# Reshaping an antibody against steroid delta-isomerase

The starting design is an antibody Fv that sits against bacterial steroid delta-isomerase, with its light-chain CDR-L1 loop reaching into a largely hydrophobic pocket. All structures and binding effects described here are predicted by a model, and none has been measured.

Target sequence: MPTHDQMVAAVHGYVNAFANNDPAAVAALFAPDATVEDPIGSPQHKGHDAILAFYTESMKTGAKLTLEGPIRTAGDYAAFAFSVSLAFKDTARIDVIDTFRFNEDGKVVEMRAYFGPNNMQGM

Starting design: VH: QVQLVQSGAEVKKPGASVKVSCKGSGYIDIKLLEHWVRQAPGQRLEWIGEIYPAEDVIRYNQKFKGRVTLTVDISASTAYMELSSLRSEDTAVYYCARDSEETNVASIWGQGTLVTVSS VL: DVVMTQSPLSLPVTPGEPASISCRSSQSLLLIGGYQMLNWYLQKPGQSPQLLIYGASLRASGVPDRFSGSGSGTDFTLKISRVEAEDVGVYYCMQNWDEESTFGQGTKVEIK

Computed backbone of the complex, before any changes:
């Protein structure tokens, strides 16, 4: 079972990877057979190479994540709210909730992001 | 639900200015963008610019730099576009548009204002 | 500037048949996550533009389900599963990824 502290550390690792423009650091959080569905309803990215490619492309915006409130954990899940700022649109803000599900080794096996156009401002 | 009504058609001479108004039926949500788009006869839609009222930030097509001024009168629920130093190629229908909260893209459009620039 | 290129520019169709319009951008329109800053508009004859699809694949309120959008990155498609007479007009893709929004050339759909 992942501990609360392991799951919180992974969330901070995710946020810090965006701050450092480091998609490899994001990919390292994931198990080899993990999935990313971002946003919910979009095609999943499966496995290390697809996840790395996805985050490499996403970080071209210069996105930075700011946690909004505490990180929630229950069982092998973490859920956290954050806002996104963009380097090229300084008025832009996107409000997102992510969920991570973890394996026994503390790696993310499933990531889902919840946001849509009604969570955007200043775009 | 929200409707945008633009000011009437204008005929101008080269070198003049035109100011087109766009009045909404509801109040302006300052977190939603106000856009201006034009369409010359037989041509594609062309984005002119937008204003984000919450931070009073204006973005515009560099093609119009120095000639276009976008403003919003929040209390009157009215957006304005002023285009100066008019040329014949500025003859077009000018549209205002407003983002909706659902889509956060230009989804509510005015009826258009024909501006004709001729000598 | 982000250049938007549509194909075809003219699309005569028979009512009841499918239609497909391609839109390509000069750069990726991916925001954060998988959200695509690509939108589709229809301008019917004599009317203002109306939003059909936003975020590449989301139908605007009131748009019939025969309209669907797909694609990601630089390559996007609008499909009409069965064209109706009311669907005639000019279809535009538009990007709002960049600070300067841009439209494609338009695709004129007409009944043949």
């Amino acid at each position: 079972m992942p501990t609360h502290d392991q799951m919180v550390a992974a969330v901070h690792g995710y946020v810090n990877a965006f701050a450092n423009n480091d998609p490899a650091a994001v990919a390292a959080l994931f198990a080899p057979d993990a999935t990313v569905e971002d946003p919910i309803g979009s095609p999943q990215h499966k496995g290390h190479d697809a996840i790395l490619a996805f985050y490499t492309e996403s970080m071209k915006t210069g996105a930075k994540l700011t946690l909004e409130g505490p990180i929630r954990t229950a069982g092998d899940y973490a859920a956290f709210a954050f806002s996104v700022s963009l380097a090229f649109k300084d008025t832009a803000r996107i409000d997102v909730i992510d969920t991570f599900r973890f394996n026994e080794d503390g790696k993310v096996v499933e990531m889902r992001a919840y946001f849509g156009p009604n969570n955007m401002q200043g775009m | 639900q929200v409707q945008l009504v633009q000011s009437g058609a204008e005929v101008k001479k080269p070198g003049a200015s035109v100011k087109v108004s766009c009045k909404g039926s509801g109040y302006i949500d300052i977190k939603l963008l106000e856009h201006w788009v034009r369409q010359a006869p037989g041509q594609r839609l062309e984005w002119i610019g937008e204003i984000y009222p919450a931070e009073d930030v204006i973005r515009y097509n560099q093609k119009f730099k120095g000639r276009v001024t976008l403003t919003v009168d929040i209390s009157a629920s009215t957006a304005y576009m002023e285009l100066s130093s008019l040329r014949s190629e500025d003859t077009a229908v000018y549209y205002c548009a407003r983002d909706s909260e659902e889509t956060n893209v230009a989804s509510i459009w005015g009826q258009g204002t024909l501006v004709t620039v001729s000598s | 500037d982000v250049v938007m290129t549509q194909s075809p520019l003219s699309l005569p169709v028979t009512p009841g048949e499918p239609a497909s319009i391609s839109c390509r951008s000069s750069q990726s329109l991916l925001l954060i996550g998988g959200y695509q800053m690509l939108n589709w508009y229809l301008q019917k004859p004599g009317q203002s533009p109306q939003l059909l699809i936003y975020g590449a694949s989301l139908r605007a309120s009131g748009v019939p389900d025969r309209f669907s959008g797909s694609g990601s990155g630089t390559d996007f498609t609008l499909k009409i599963s069965r064209v109706e007479a009311e669907d005639v007009g000019v279809y535009y893709c538009m990007q709002n990824w960049d600070e300067e929004s841009t439209f494609g050339q338009g695709t004129k759909v007409e009944i043949k």

Numbering runs sequentially along each chain, and antibody residues are marked heavy or light.

In CDR-L1, light Leu31, Ile32 and Tyr35 lie against nonpolar target residues including Ile94, Phe115 and Met120. The backbone of CDR-L3 hydrogen-bonds to target Lys89. CDR-H2 gathers around target Thr91, while heavy Asn104 in CDR-H3 hydrogen-bonds to the target's backbone near its C-terminus.

## Step 1: heavy L33H and light D98N

Q: What happens with histidine in CDR-H1 and a neutral amide in CDR-L3?

A: The result is a comparable predicted binder, so the starting design remains the current lead. Heavy His33 meets target Gly122 and Met123, as leucine does. Light Asn98 keeps the hydrogen bond to target Lys89, plausibly because that bond uses the antibody's backbone.

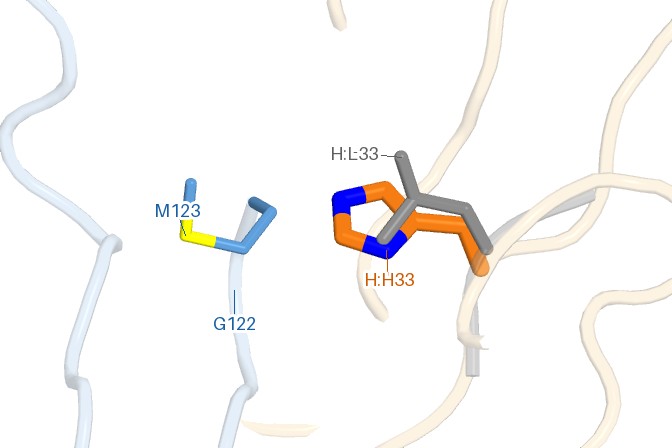
Heavy L33H beside target Gly122 and Met123, with the old side chain gray, the new one orange and target residues blue. Here and below, any dashes link polar atoms that lie close in one sampled model; a bond that most other predictions lack is treated as absent in the text.

## Step 2: heavy R59H

Q: How does histidine compare with arginine in CDR-H2?

A: It makes a poorer predicted binder. Heavy Arg59 hydrogen-bonds to target Thr91, despite lying near the like-charged target Lys89. Histidine bonds to target Asp90 instead, and heavy Tyr52 and Glu55 lose some packing. These losses may outweigh any relief from repulsion.

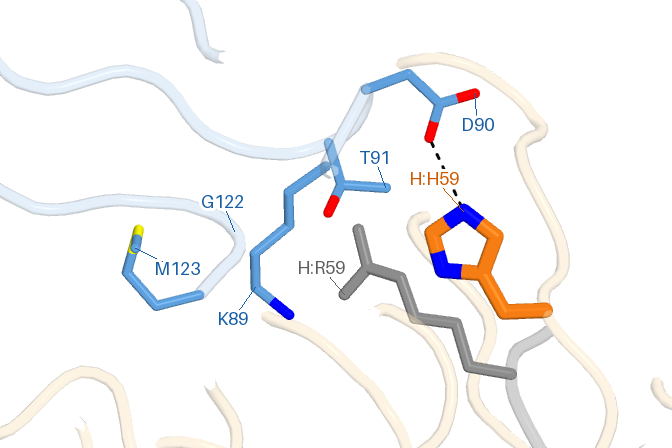
Heavy R59H with target Lys89, Asp90 and Thr91.

## Step 3: light G33D

Q: What follows when this CDR-L1 glycine becomes aspartate?

A: A poorer predicted binder results. Glycine only grazes the pocket, whereas aspartate presses against target Asp38, Ala113 and Phe115. Its charge lies near both target Asp38 and light Asp98, suggesting repulsion. Neighbouring light Ile32 also loses contact with target Ile94 and Phe115.

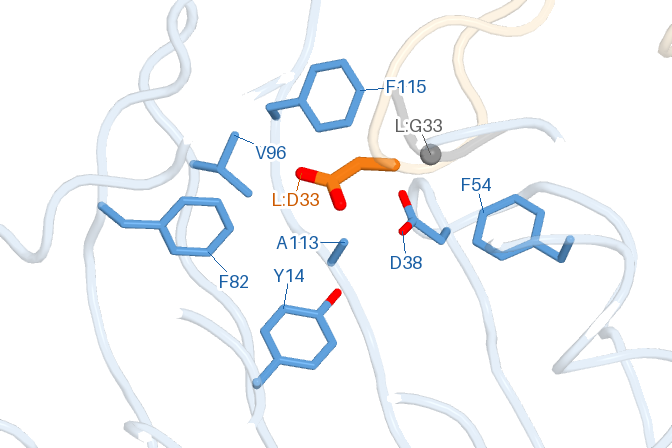
Light G33D among target residues including Asp38, Ala113 and Phe115.

## Step 4: light L31W

Q: How does the design respond to tryptophan at this CDR-L1 leucine?

A: It becomes a poorer predicted binder. Light Trp31 retains leucine's contacts with target Leu86, Ile94 and Met123, but trades Met120 for Thr61. The broad, rigid ring may fit this nonpolar surface less well, even though nearby residues gain contacts.

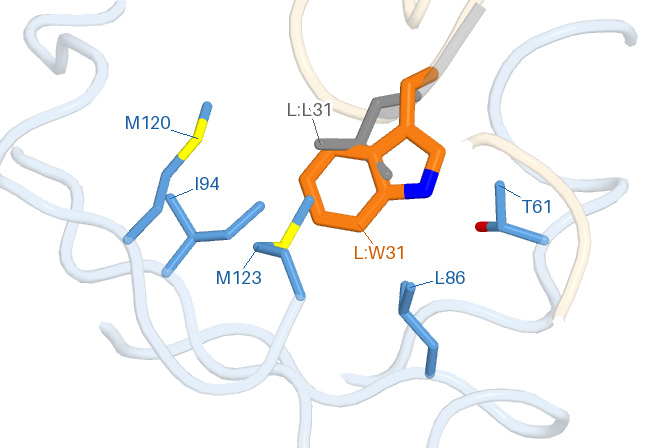
Light L31W with target Thr61, Leu86, Ile94, Met120 and Met123.

## Step 5: heavy E50L

Q: What does replacing this CDR-H2 glutamate with leucine do?

A: The variant is a far poorer predicted binder. Neither residue touches the target consistently, so direct contacts do not explain the drop. Light Ile32 exchanges target Ile94 and Phe115 for Ala63, hinting that heavy Glu50 helps position the binding loops indirectly.

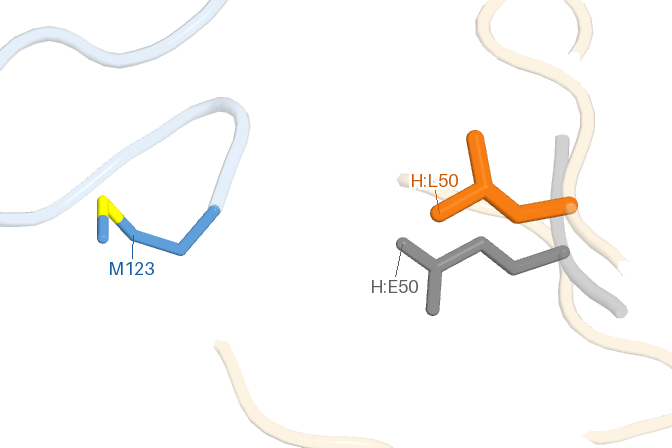
Heavy E50L with target Met123.

## Step 6: heavy N104L

Q: What if the CDR-H3 asparagine becomes a similarly sized leucine?

A: Leucine gives a poorer predicted binder. It still rests against target Met120, but cannot reproduce asparagine's hydrogen bonds to the backbone of target Pro117 and Met120. That stretch of backbone probably needs a polar partner.

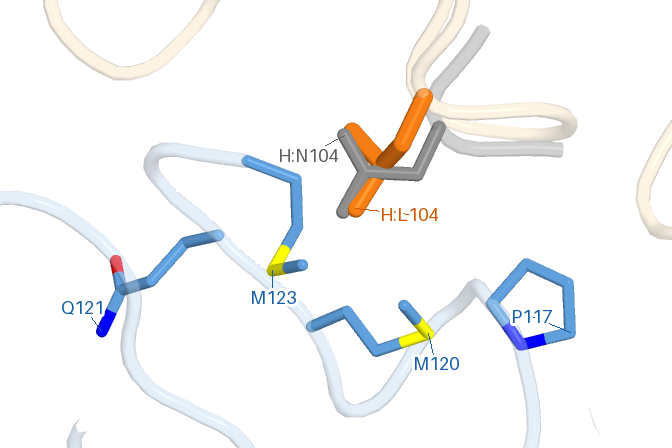
Heavy N104L with target Pro117, Met120, Gln121 and Met123.

## Step 7: heavy L33Y and light G34Y

Q: What comes of placing tyrosines in CDR-H1 and CDR-L1 together?

A: As a predicted binder, this design is about level with the current lead, which stays. Heavy Tyr33 adds hydrogen bonds to target Thr91 and the backbone of Gly122. Light Tyr34 keeps the backbone bond to target Asp38 and reaches Ser42 and Pro43. Heavy Glu55 loses target Thr91, but the contacts do not clearly explain the lack of gain.

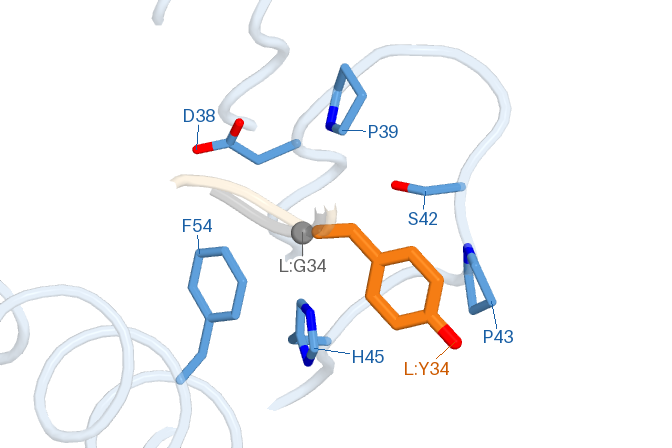
Light G34Y with target residues including Asp38, Ser42 and Pro43.

## Step 8: heavy E102N

Q: Does exchanging this CDR-H3 acid for an amide matter?

A: The variant is a similar predicted binder and is not kept. Heavy Glu102 only skims target Pro117 and Asn118, and asparagine only skims Pro117. Such a peripheral charge seems to matter little, although heavy Tyr52 and Glu55 also lose packing.

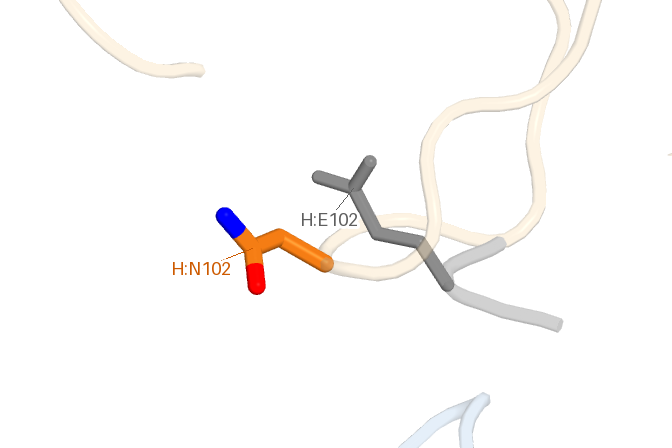
Heavy E102N, with no target residue near enough to be drawn.

## Step 9: heavy Y52V

Q: How does valine fare in place of this CDR-H2 tyrosine?

A: The design is a poorer predicted binder. Tyrosine spans target Thr91 and Gly122, while valine reaches only Thr91. Heavy Asn104 also loses its bond to target Pro117, and light Ile32 changes partners, so the ring may help seat the wider interface.

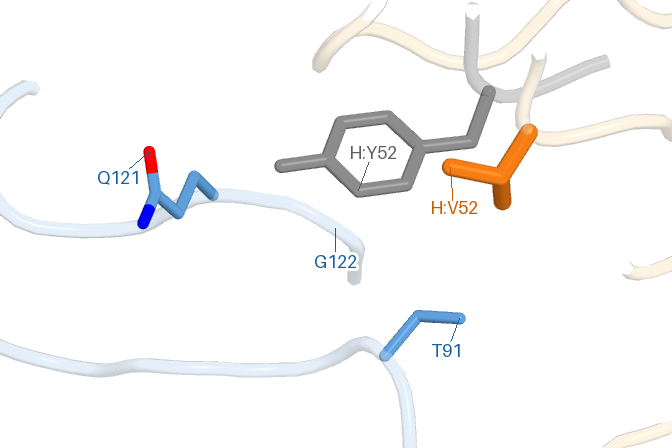
Heavy Y52V with target Thr91, Gln121 and Gly122.

## Step 10: light Y35V

Q: What does the same substitution do in CDR-L1?

A: Here it yields a roughly equivalent predicted binder, leaving the current lead unchanged. Valine keeps tyrosine's contact with target Phe115 but gives up Pro117 and Met120. New contacts from light Leu31 to target Thr61 and Phe88 may compensate.

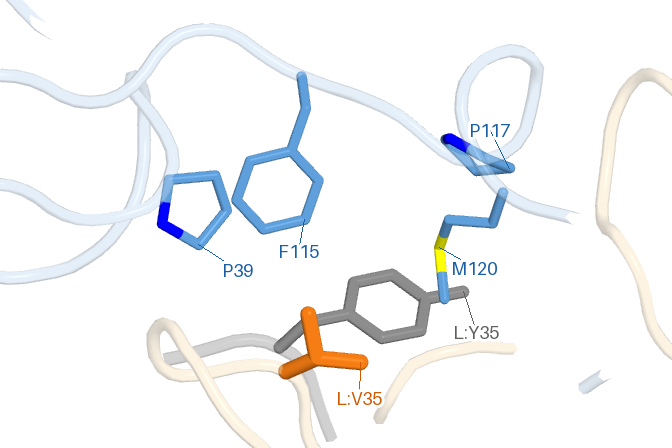
Light Y35V with target Pro39, Phe115, Pro117 and Met120.

## Step 11: light G33S and light L58Y

Q: What is the effect of serine in CDR-L1 alongside tyrosine in CDR-L2?

A: The pair makes neither a clearly better nor a poorer predicted binder, and is set aside. Light Ser33 gains contact with target Phe115 as light Ile32 loses it. Light Tyr58 lies against target Pro117, like leucine. Being small and neutral, serine seems easier to accommodate than aspartate.

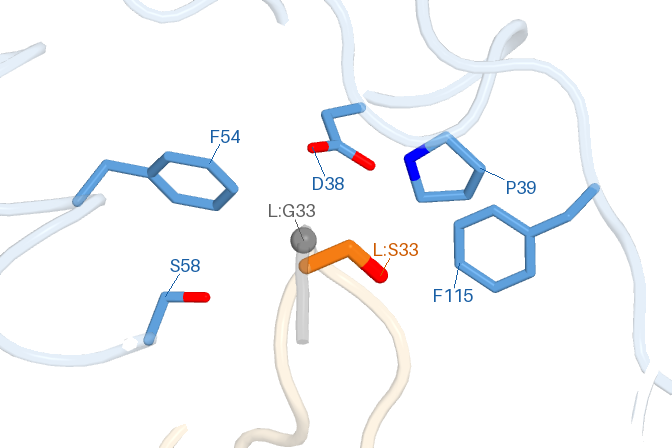
Light G33S with target Asp38, Pro39, Phe54, Ser58 and Phe115.

## Step 12: light G34S

Q: What happens with serine at the adjacent CDR-L1 glycine?

A: This design is a better predicted binder and becomes the current lead. Light Ser34 preserves the backbone-to-backbone hydrogen bond with target Asp38 and adds a side-chain bond to that residue's backbone. The short reach of its hydroxyl probably helps secure the loop, since the tyrosine in step 7 makes no such bond.

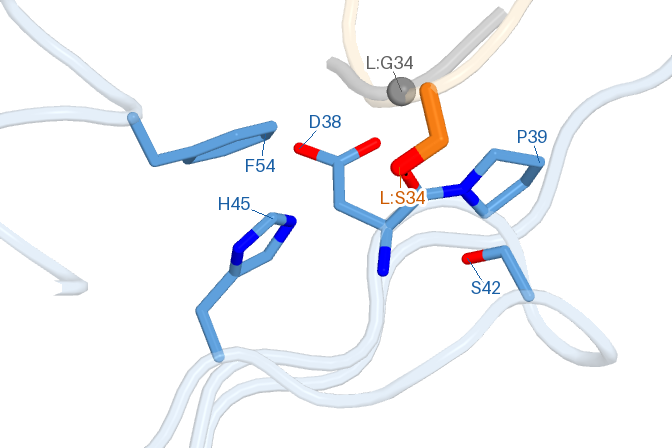
Light G34S with target Asp38, Pro39, Ser42, His45 and Phe54.

## Step 13: light W97L and light E99L

Q: With light Ser34 in place, what do two leucines in CDR-L3 do?

A: Together they produce a better predicted binder, and both carry forward. Light Leu97 maintains tryptophan's contact with target Phe88 and its backbone bond to Lys89. Light Leu99 settles against target Lys89, which glutamate scarcely reaches, and light Asp98 regains its backbone bond to that lysine. Leucine may suit the lysine's hydrocarbon stem, but neither substitution can be credited alone.

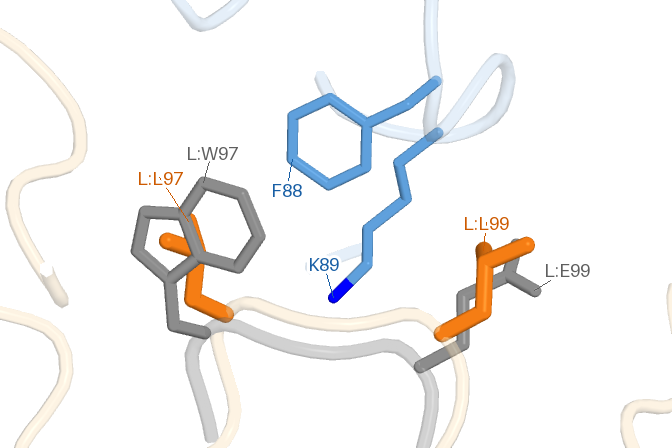
Light W97L and E99L with target Phe88 and Lys89.

## Step 14: light I32Y

Q: How does tyrosine compare with isoleucine at this pocket-facing CDR-L1 position?

A: A better predicted binder emerges and takes over as the current lead. Light Tyr32 retains target Val84, Ile94 and Phe115 and extends to Phe18, Ala63, Leu65 and Phe82. The backbones of light Leu31 and Gly33 gain hydrogen bonds to target Thr61 and Ser58, respectively. The ring appears to fill hydrophobic space that isoleucine leaves empty.

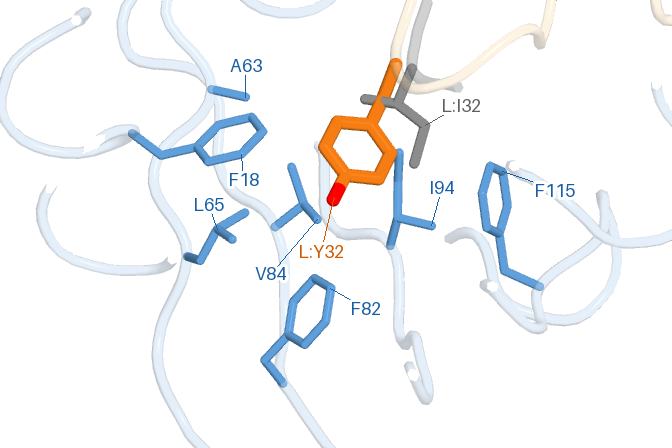
Light I32Y with target Phe18, Ala63, Leu65, Phe82, Val84, Ile94 and Phe115.

## Step 15: heavy K31Y

Q: What changes when this CDR-H1 lysine becomes tyrosine?

A: The design is much the same as a predicted binder, so lysine stays. Either side chain merely brushes target Gln121 and Gly122, which probably leaves little scope for its chemistry to matter.

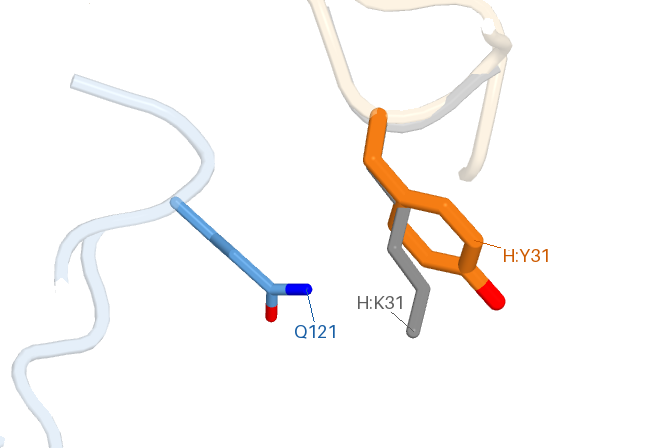
Heavy K31Y with target Gln121.

## Step 16: heavy E55K and light L31T

Q: What results from a charge reversal in CDR-H2 combined with threonine in CDR-L1?

A: The combination is a far poorer predicted binder. Heavy Lys55 replaces contact with target Thr91 with a hydrogen bond to the backbone of Asp90. Light Thr31 hardly engages the target, giving up leucine's packing against Ile94, Met120 and Met123 and its backbone bond to Thr61. Light Tyr32 also loses target Phe18, Leu65 and Phe82. A loosened CDR-L1 is a plausible cause, though neither substitution is tested alone.

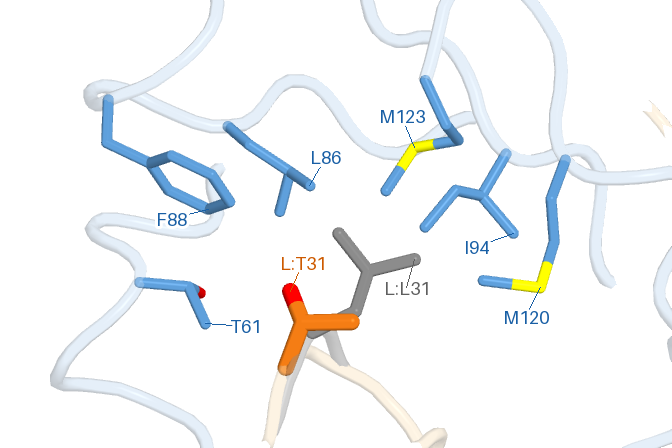
Light L31T with target Thr61, Leu86, Phe88, Ile94, Met120 and Met123.

## The final design

The best design comes from step 14 and carries light I32Y, G34S, W97L and E99L, with the heavy chain unchanged. It is a far better predicted binder than the starting design, and its interface is modelled with confidence.

Final sequence: VH: QVQLVQSGAEVKKPGASVKVSCKGSGYIDIKLLEHWVRQAPGQRLEWIGEIYPAEDVIRYNQKFKGRVTLTVDISASTAYMELSSLRSEDTAVYYCARDSEETNVASIWGQGTLVTVSS VL: DVVMTQSPLSLPVTPGEPASISCRSSQSLLLYGSYQMLNWYLQKPGQSPQLLIYGASLRASGVPDRFSGSGSGTDFTLKISRVEAEDVGVYYCMQNLDLESTFGQGTKVEIK

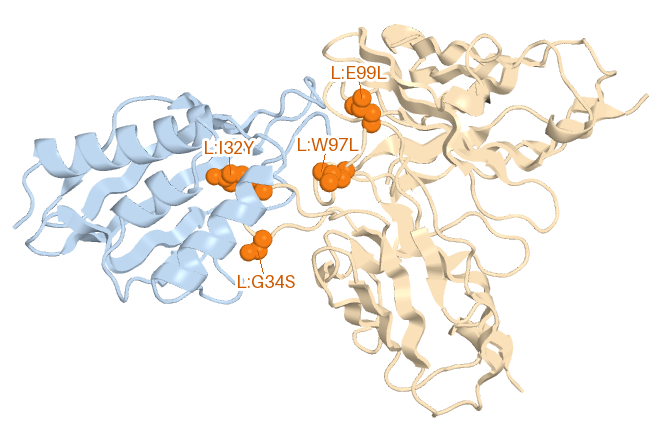
The whole final complex, with the target pale blue, the binder pale orange and side chains that differ from the start as orange spheres.

## What this target wants from a binder

The predictions favor a CDR-L1 that fills the hydrophobic pocket, with tyrosine at light 32 and a medium-sized aliphatic residue, leucine, at light 31. They favor a small, uncharged residue at light 33 and serine at light 34 to bond with the backbone of target Asp38. In CDR-L3, leucines at light 97 and 99 are favored as a pair, alongside backbone hydrogen bonds to target Lys89.

On the heavy chain, the predictions favor keeping the Asn104 amide against the target's backbone, and the Tyr52 ring and Arg59 hydrogen bond at target Thr91. Heavy Glu50 appears worth retaining despite its lack of consistent contact.

They disfavor an acid at light 33 near target Asp38, tryptophan at light 31, leucine at heavy 50 or 104, valine at heavy 52 and histidine at heavy 59. Threonine at light 31 combined with lysine at heavy 55 is also best avoided.